Nanobody replacements at the surface of ribonuclease HI

The nanobody covers a patch of ribonuclease HI from Leptospiraceae where strands lie beside a helix. The strands and an adjoining loop carry phenylalanines and a run of glutamates, while the helix presents lysines, an arginine and leucines. All structures and binding outcomes described here are computed predictions, and none comes from an experiment.

Target sequence: MRKFTIFCDGASKGNPGPSSIGVAIFEDEEEIHSISERIEDGTNNTAEWAALEAGLIWCLENKASEVKAFLDSELVVKQVKGEYKVKSPHLIEAKRRVISLSSKLDSFKIAHVMREKNKRADKLANLAFSPTTE

Starting nanobody: EVQLVESGGGLVQAGGSLRLSCAASGFTDNNYTVDWYRQAPGKQRVVVASINSAGTAAYSNSVKGRFTISRDNAKNTVYLQMNSLKPEDTAVYYCAADKTRLEEFYYHEYWGQGTQVTVSS

Folding the sequences together gives this model.
């Protein structure tokens, strides 16, 4: 029975544009895993959803029973909670996958954090870019 | 109290290798992340590699496959092995460290003074 806390961030350099994800995964106050990957071009919103999905997949593959997720996108957090509608077809599909993954957990919680409190996930997302003008 | 000291920089021919060290002192445990940044002349400082306390590494695309970050917790030292060096890798390299704590957001990012790496063609 494993409990994870994850910090997720998606990055995009355009709308749409080059995109990446960063996820920091904690167990017992230690970052035991991280994800830093380029993903298909998209928007900041699609990247944020992709980061959350990637984190949930890793946690489930590693026998998570509980996950607490933090994102600095208030929009995505509210969309996951059902407080805001998701209108675009690809984000509707991303939400369906996230809900399916989270439903396999005994407990799933998601909350917004301020950007300055999500620095680790931001660094991981930016590492996946090819730095030419950063 | 916390101090980071980089070493191992120098002049190297293109295609060569160099190993940077970041010696950390003043931390009370190993629960901190270390990033390597570089700043080329006239450019912004950018992160190129990161390693967490568990040894999980991440790399920028510009160095992936050529650079390897590692850590020796017994010596409180982080290494950056740089292979297949290119003139574009010429920069001052800095190590930086943050505490990895859930209940505290990083208030202090600790920085070294930097070490010059020059890659000649």
């Amino acid at each position: 029975m494993r409990k994870f806390t994850i910090f997720c961030d998606g990055a995009s350099k355009g709308n749409p544009g080059p995109s990446s994800i960063g996820v920091a995964i904690f167990e017992d106050e230690e970052e035991i895993h991280s994800i830093s990957e380029r993903i298909e071009d998209g928007t900041n919103n699609t990247a944020e959803w992709a980061a959350l999905e990637a984190g949930l997949i890793w946690c489930l593959e590693n026998k998570a029973s509980e996950v607490k997720a933090f994102l600095d996108s208030e929009l995505v957090v509210k969309q996951v909670k059902g407080e805001y509608k998701v209108k675009s077809p690809h984000l509707i599909e991303a939400k369906r996958r996230v809900i399916s993954l989270s439903s396999k957990l005994d407990s799933f919680k998601i909350a917004h954090v301020m950007r300055e409190k999500n620095k680790r996930a931001d660094k991981l997302a930016n590492l996946a870019f090819s730095p030419t003008t950063e | 109290e916390v101090q980071l000291v980089e070493s191992g920089g120098g002049l190297v021919q293109a295609g060569g290798s160099l190993r940077l060290s970041c010696a950390a002192s003043g931390f009370t445990d190993n629960n901190y992340t270390v990033d390597w940044y570089r700043q080329a002349p006239g450019k912004q400082r950018v992160v190129v590699a990161s390693i967490n306390s568990a040894g999980t590494a991440a790399y920028s695309n510009s160095v992936k496959g050529r650079f390897t970050i590692s850590r020796d917790n017994a010596k409180n030292t982080v290494y950056l092995q740089m292979n297949s060096l290119k003139p574009e890798d010429t920069a001052v390299y800095y190590c930086a460290a943050d505490k990895t704590r859930l209940e505290e957001f990083y208030y202090h990012e600790y920085w070294g003074q930097g070490t010059q790496v020059t890659v000649s063609s």

Residues are numbered sequentially along each chain, not by an antibody scheme. Each trial modifies the current lead, the best design so far, and is compared with it.

1. Q: What happens when the starting binder receives Thr33→Arg in CDR1 and Leu102→Arg in CDR3? A: It is predicted to bind more weakly, so the start remains the current lead. Binder Thr33 originally rests against target Arg120, and binder Leu102 against target Thr5, Phe7, Phe26 and Glu29. The variant cannot be placed reliably. One new arginine may repel target Arg120, and the other may suit the aromatic patch poorly.

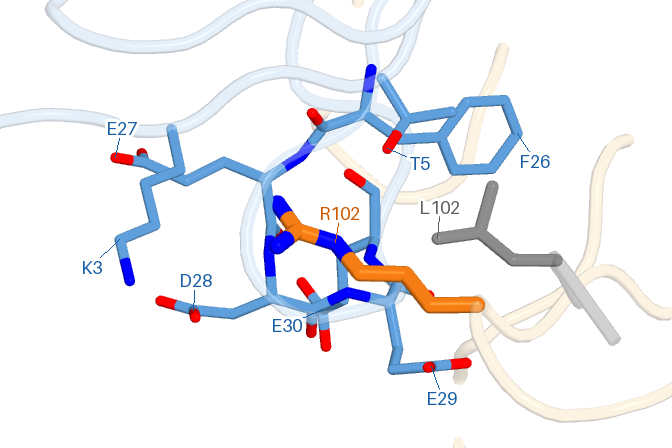
Binder Leu102→Arg is laid onto the earlier pose near target Thr5, Phe26 and Glu29, with the old side chain gray, the new one orange and target residues blue. Only one of the repeated predictions is pictured each time, with dashes for its possible hydrogen bonds; some don't hold up in repeat predictions, and the text doesn't count them.

2. Q: How does the binder fare with Asp35→Glu in CDR1 and Leu102→Asn in CDR3? A: The pair brings a predicted loss and is dropped. In the current lead, Asp35 forms salt bridges with target Arg120 and Lys123. The variant's contacts are uncertain, but the longer glutamate could misalign those bridges, and polar asparagine is probably a poor substitute for leucine against phenylalanine rings.

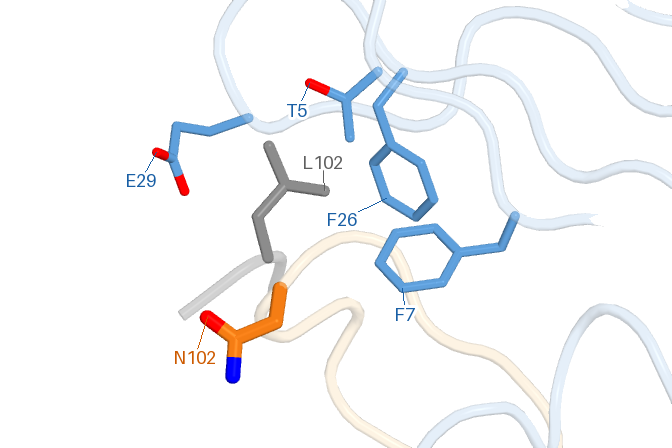
Binder Leu102→Asn is overlaid on the earlier pose beside target Thr5, Phe7, Phe26 and Glu29.

3. Q: What follows from Asn52→Asp in CDR2 with Glu103→Ile in CDR3? A: Predicted binding weakens, and neither is kept. Binder Asn52 hydrogen-bonds to target Glu31, including its backbone, while binder Glu103 lies near the like charge of target Glu29. No dependable pose emerges for the variant. Isoleucine should relieve a repulsion, but aspartate may create another, and its side chain cannot donate a hydrogen bond.

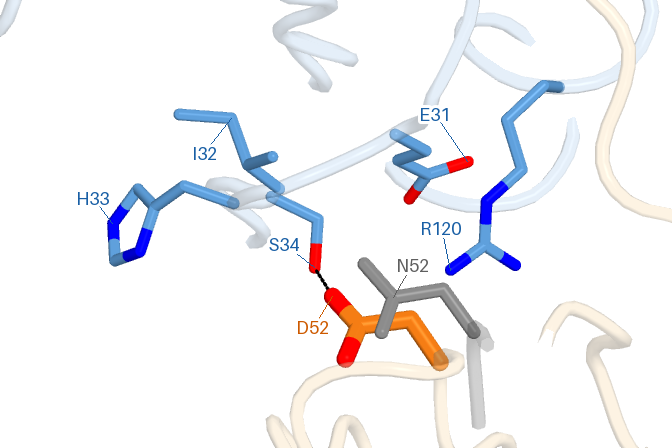
Binder Asn52→Asp is shown with target Glu31, Ser34 and Arg120.

4. Q: What do Ala54→Gly in CDR2 and Tyr106→Trp in CDR3 do? A: The variant is predicted to bind more weakly, and the current lead stands. Binder Ala54 touches target Ile32, whereas binder Tyr106 has no lasting target contact. Losing alanine's methyl group might matter, but without a trustworthy model of the new complex the cause stays open.

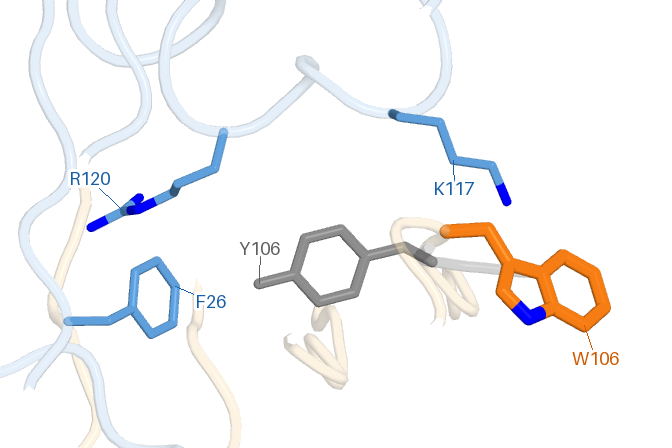
Binder Tyr106→Trp appears with target Phe26, Lys117 and Arg120.

5. Q: What is the effect of Ala58→Leu in CDR2 and Phe105→Leu in CDR3? A: The predicted gain is large, and this variant becomes the current lead. Binder Ala58 only grazes the target, but Leu58 packs against target Leu127. Where binder Phe105 leans on target Lys117, Leu105 nestles against target Phe7, Phe70 and Val113, and its backbone hydrogen-bonds to that lysine. Better hydrophobic fit at either site may outweigh the contacts lost elsewhere, including that of binder Ala54 with target Ile32.

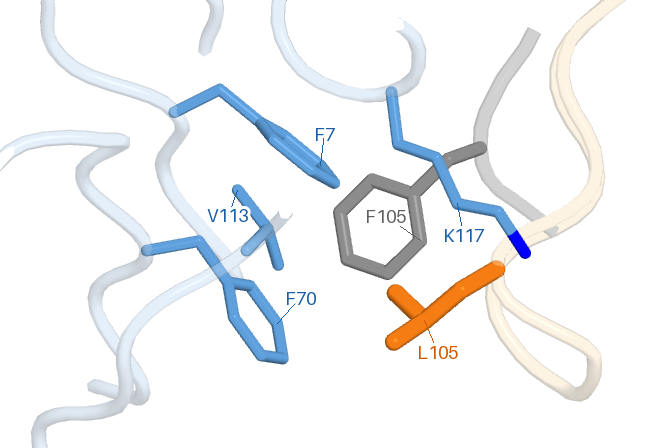
Binder Phe105→Leu is shown among target Phe7, Phe70, Val113 and Lys117, with the old binder laid onto the new pose.

6. Q: How do Asn31→Lys in CDR1 and Asn52→Gln in CDR2 compare with the current lead? A: They give a large predicted loss and are set aside. Binder Asn31 hydrogen-bonds to the backbone of target Glu29, whereas lysine rests on target Glu30. Binder Gln52 gives up the backbone bond to target Glu31 for bonds to target His33 and Ser34. The shorter asparagines may be better spaced for this stretch of backbone.

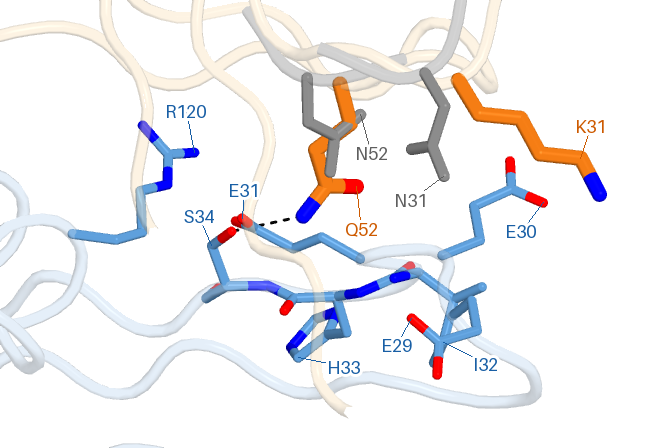
Binder Asn52→Gln and Asn31→Lys are drawn along target Glu29 through Ser34.

7. Q: What comes of Ser50→His in CDR2 and Thr100→Met in CDR3? A: This design is predicted to bind far more weakly and is not kept. Like serine, binder His50 hydrogen-bonds to target Arg120, and it also reaches target Ser34 and Leu124. Binder Met100 keeps threonine's contact with target Phe26 and adds target Phe7. These additions do not explain the loss. The extra bulk may shift the loops, since binder Glu103 loses a backbone hydrogen bond to target Glu29.

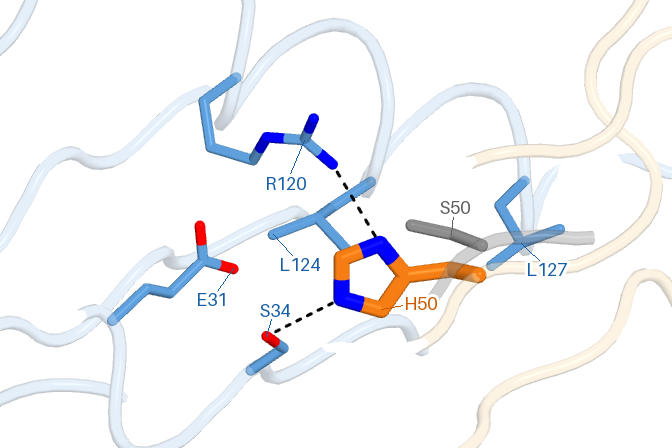
Binder Ser50→His is shown near target Ser34, Arg120 and Leu124.

8. Q: What happens with Ser53→Arg in CDR2 and Arg101→Gly in CDR3? A: Predicted binding is essentially unchanged, so the current lead stays. Binder Arg53 forms a salt bridge with target Glu30 in place of serine's hydrogen bond. Binder position 101 only brushes target Glu29, before and after. Surface salt bridges often add little because water already solvates both charges, which may apply here.

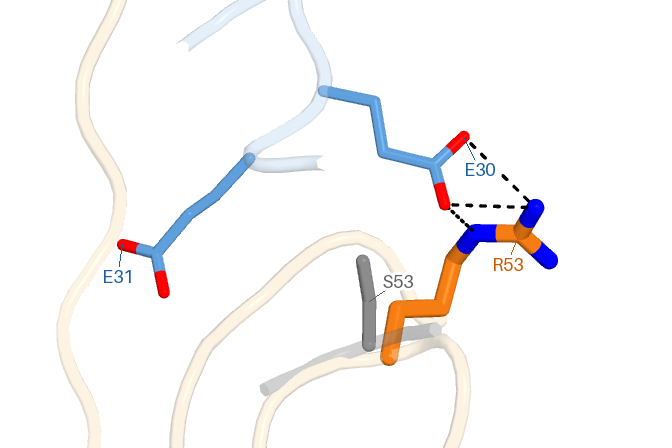
Binder Ser53→Arg appears beside target Glu30 and Glu31.

9. Q: How does the binder respond to Leu102→Gly and Tyr107→Phe, both in CDR3? A: A large predicted loss rules the pair out. Glycine removes the side chain that covers target Phe7 and Phe26. Binder Tyr107 lies against target Lys119 and hydrogen-bonds to target Lys123, and phenylalanine lacks its hydroxyl. Either removal could be responsible, and the variant's placement is too uncertain to show new contacts.

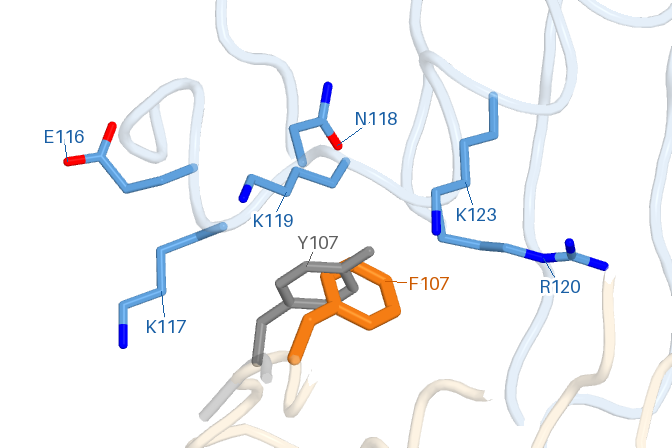
Binder Tyr107→Phe is drawn with target Lys119, Arg120 and Lys123.

10. Q: What results from Ala54→Tyr in CDR2 and Leu102→Gln in CDR3? A: Binding is predicted to be much weaker, and the current lead holds. Binder Ala54 now only skims target Glu30 and Glu31, and the variant has no reliable pose. Arginine, asparagine, glycine and glutamine at binder position 102 all accompany losses, suggesting that the aromatic patch prefers a hydrophobic partner, although none is tested alone.

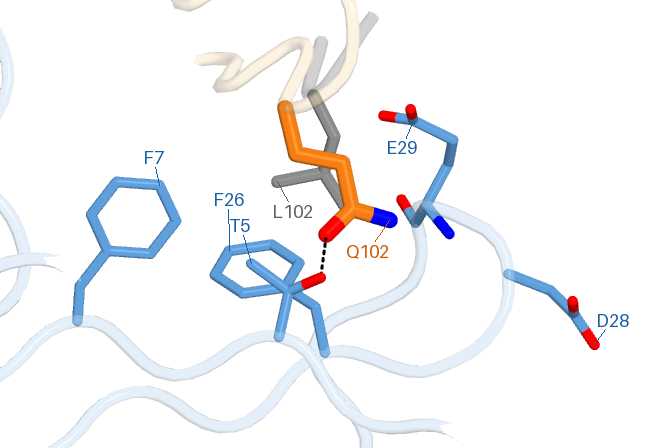
Binder Leu102→Gln is shown with target Thr5, Phe7, Phe26 and Glu29.

11. Q: What about Asn52→Ser in CDR2 with Arg101→Asn in CDR3? A: The variant is predicted to bind far more weakly and is discarded. Binder Ser52 scarcely reaches target Glu31 and Ser34, and asparagine's bond to the target backbone disappears. Binder position 101 remains marginal, and it changes without evident cost in trial 8, so the shortened residue 52 is the likelier cause.

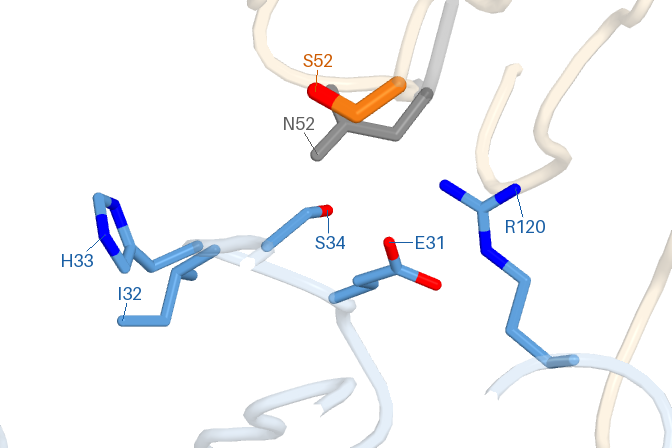
Binder Asn52→Ser appears alongside target Glu31 through Ser34.

12. Q: Where do Tyr106→Thr and His108→Asp, both in CDR3, leave the design? A: It is predicted to bind more tightly and takes over as the current lead. Neither position touches the target steadily, before or after, so direct contacts offer no explanation. Nearby, binder Thr100 gains packing with target Phe7 and binder Tyr107 with target Arg120, while binder Asp98 loses packing with target Lys123. The loop may settle differently, or the added negative charge may suit the basic helix.

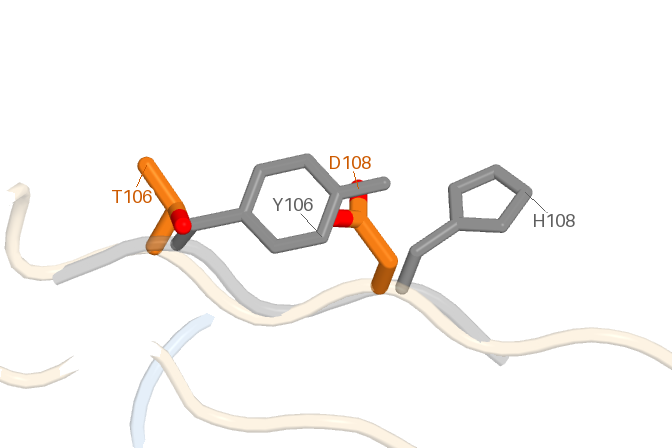
Binder Tyr106→Thr and His108→Asp are shown with no target residue close enough to draw.

13. Q: What is the outcome of Thr33→Tyr in CDR1 and Ser53→Asn in CDR2? A: The predicted loss is large, and neither carries forward. Binder Tyr33 keeps the contact with target Arg120 and extends onto target Glu31, while binder Asn53 preserves serine's hydrogen bond to target Glu30. Binder Asn52, however, loses its hold on target Glu31, suggesting that the ring crowds it away.

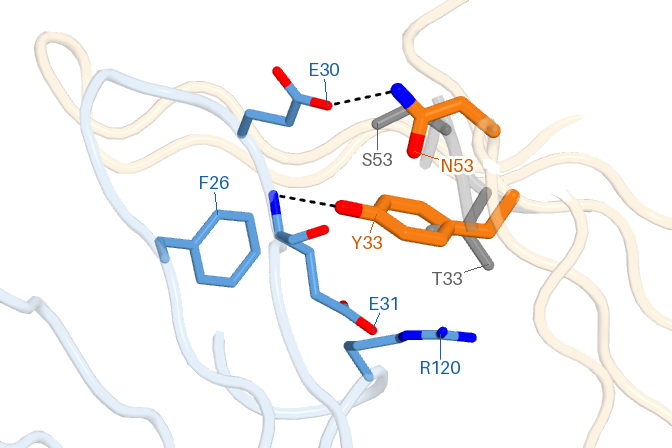
Binder Thr33→Tyr and Ser53→Asn are drawn with target Phe26, Glu30, Glu31 and Arg120.

14. Q: How do Asp35→Asn in CDR1 and Ser50→Phe in CDR2 fare? A: Together they are predicted to weaken binding greatly, leaving the current lead in place. Binder Asn35 offers only a hydrogen bond to target Arg120, where aspartate makes salt bridges to target Arg120 and Lys123. Binder Phe50 spreads over those residues and target Leu124 and Leu127, but forfeits serine's hydrogen bond. The new packing apparently cannot repay the lost polar interactions.

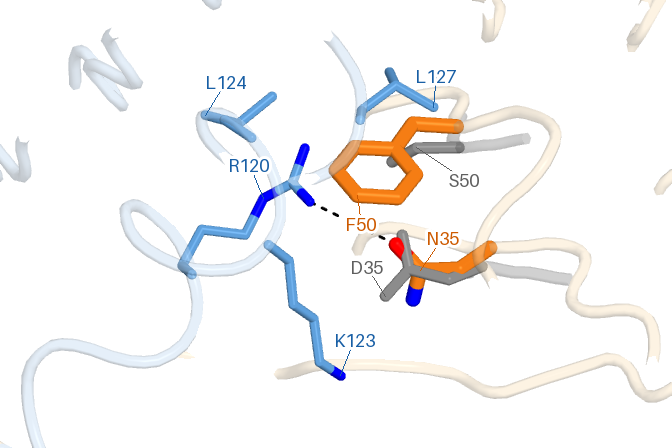
Binder Ser50→Phe and Asp35→Asn face target Arg120, Lys123, Leu124 and Leu127.

15. Q: What follows from Thr33→Ala in CDR1 and Tyr59→Leu in CDR2? A: A predicted gain makes this the current lead. Binder Ala33 still rests against target Arg120, and binder position 59 still only grazes target Leu127. Elsewhere, binder Ser53 bonds to the backbone of target Glu31 and binder Ala54 regains target Ile32, though binder Asn31 loses its bond to target Glu29. A smaller residue 33 may let CDR2 settle closer, consistent with the arginine and tyrosine results, but binder Leu59 could also contribute.

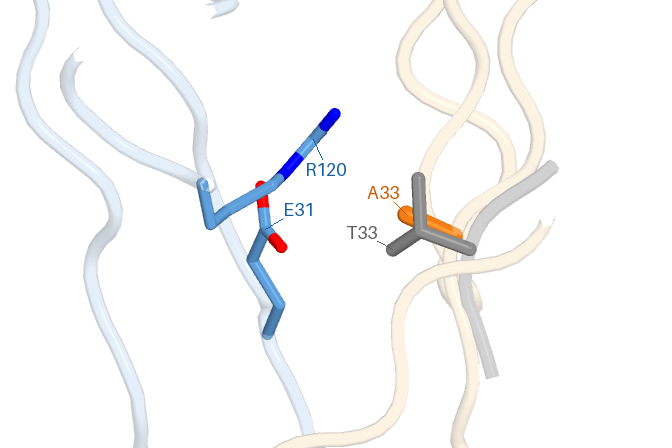
Binder Thr33→Ala is shown with target Glu31 and Arg120.

16. Q: What do Ser50→Tyr in CDR2 and Thr100→Trp in CDR3 bring? A: They bring a large predicted loss and are not adopted. Binder Tyr50 trades serine's hydrogen bond to target Arg120 for bonds to target Glu31 and Ser34. Binder Trp100 keeps the contacts with target Phe7 and Phe26 and adds target Lys117. Meanwhile binder Ala33 parts from target Arg120, and binder Ser53 from the target backbone. As in trial 7, bulk may disturb the surrounding fit.

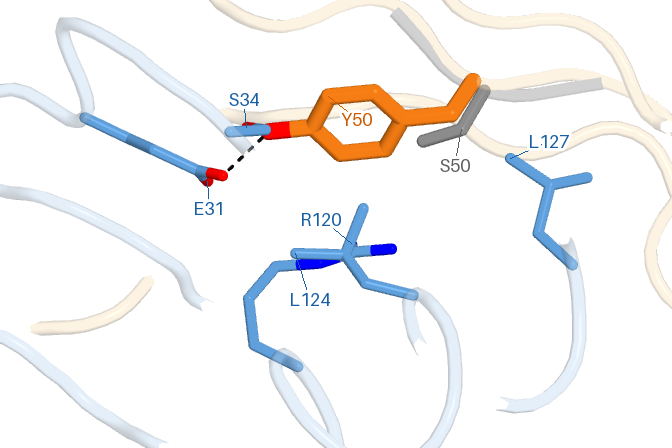
Binder Ser50→Tyr appears among target Glu31, Ser34, Arg120 and Leu124.

The best design overall comes from trial 15 and is predicted to bind far more tightly than the start. It carries Thr33→Ala, Ala58→Leu, Tyr59→Leu, Phe105→Leu, Tyr106→Thr and His108→Asp.

Final nanobody: EVQLVESGGGLVQAGGSLRLSCAASGFTDNNYAVDWYRQAPGKQRVVVASINSAGTALLSNSVKGRFTISRDNAKNTVYLQMNSLKPEDTAVYYCAADKTRLEELTYDEYWGQGTQVTVSS

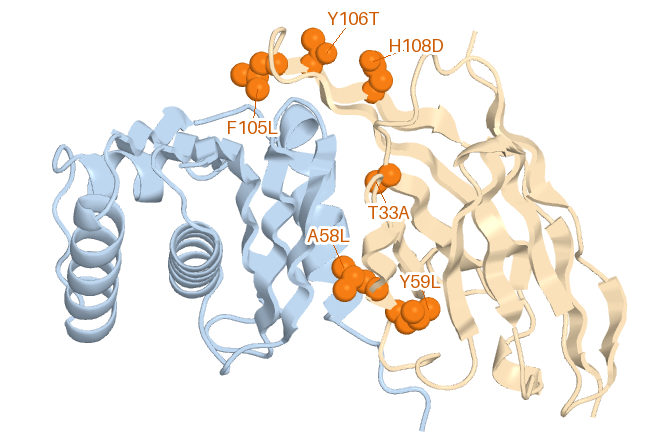
The whole final complex shows the target in pale blue and the binder in pale orange, with side chains that differ from the start as orange spheres.

Against this target, the predictions favor aliphatic side chains on the hydrophobic patches: binder Leu102 on target Phe7 and Phe26, binder Leu105 on target Phe7, Phe70 and Val113, and binder Leu58 on target Leu127. They favor acidic partners for the helix, where target Lys119, Arg120 and Lys123 meet binder Asp35, Asp98 and Glu109, supported by binder Tyr107. They also prefer asparagine at binder position 52, bonded to the backbone of target Glu31, and small residues at binder positions 33 and 50, beside target Arg120.

The predictions disfavor polar residues or glycine at binder position 102, replacements of binder Asp35 or Asn52, and bulk at binder positions 33, 50 and possibly 100, even when it adds contacts. Because every trial pairs two replacements, each of these single-position preferences remains an inference.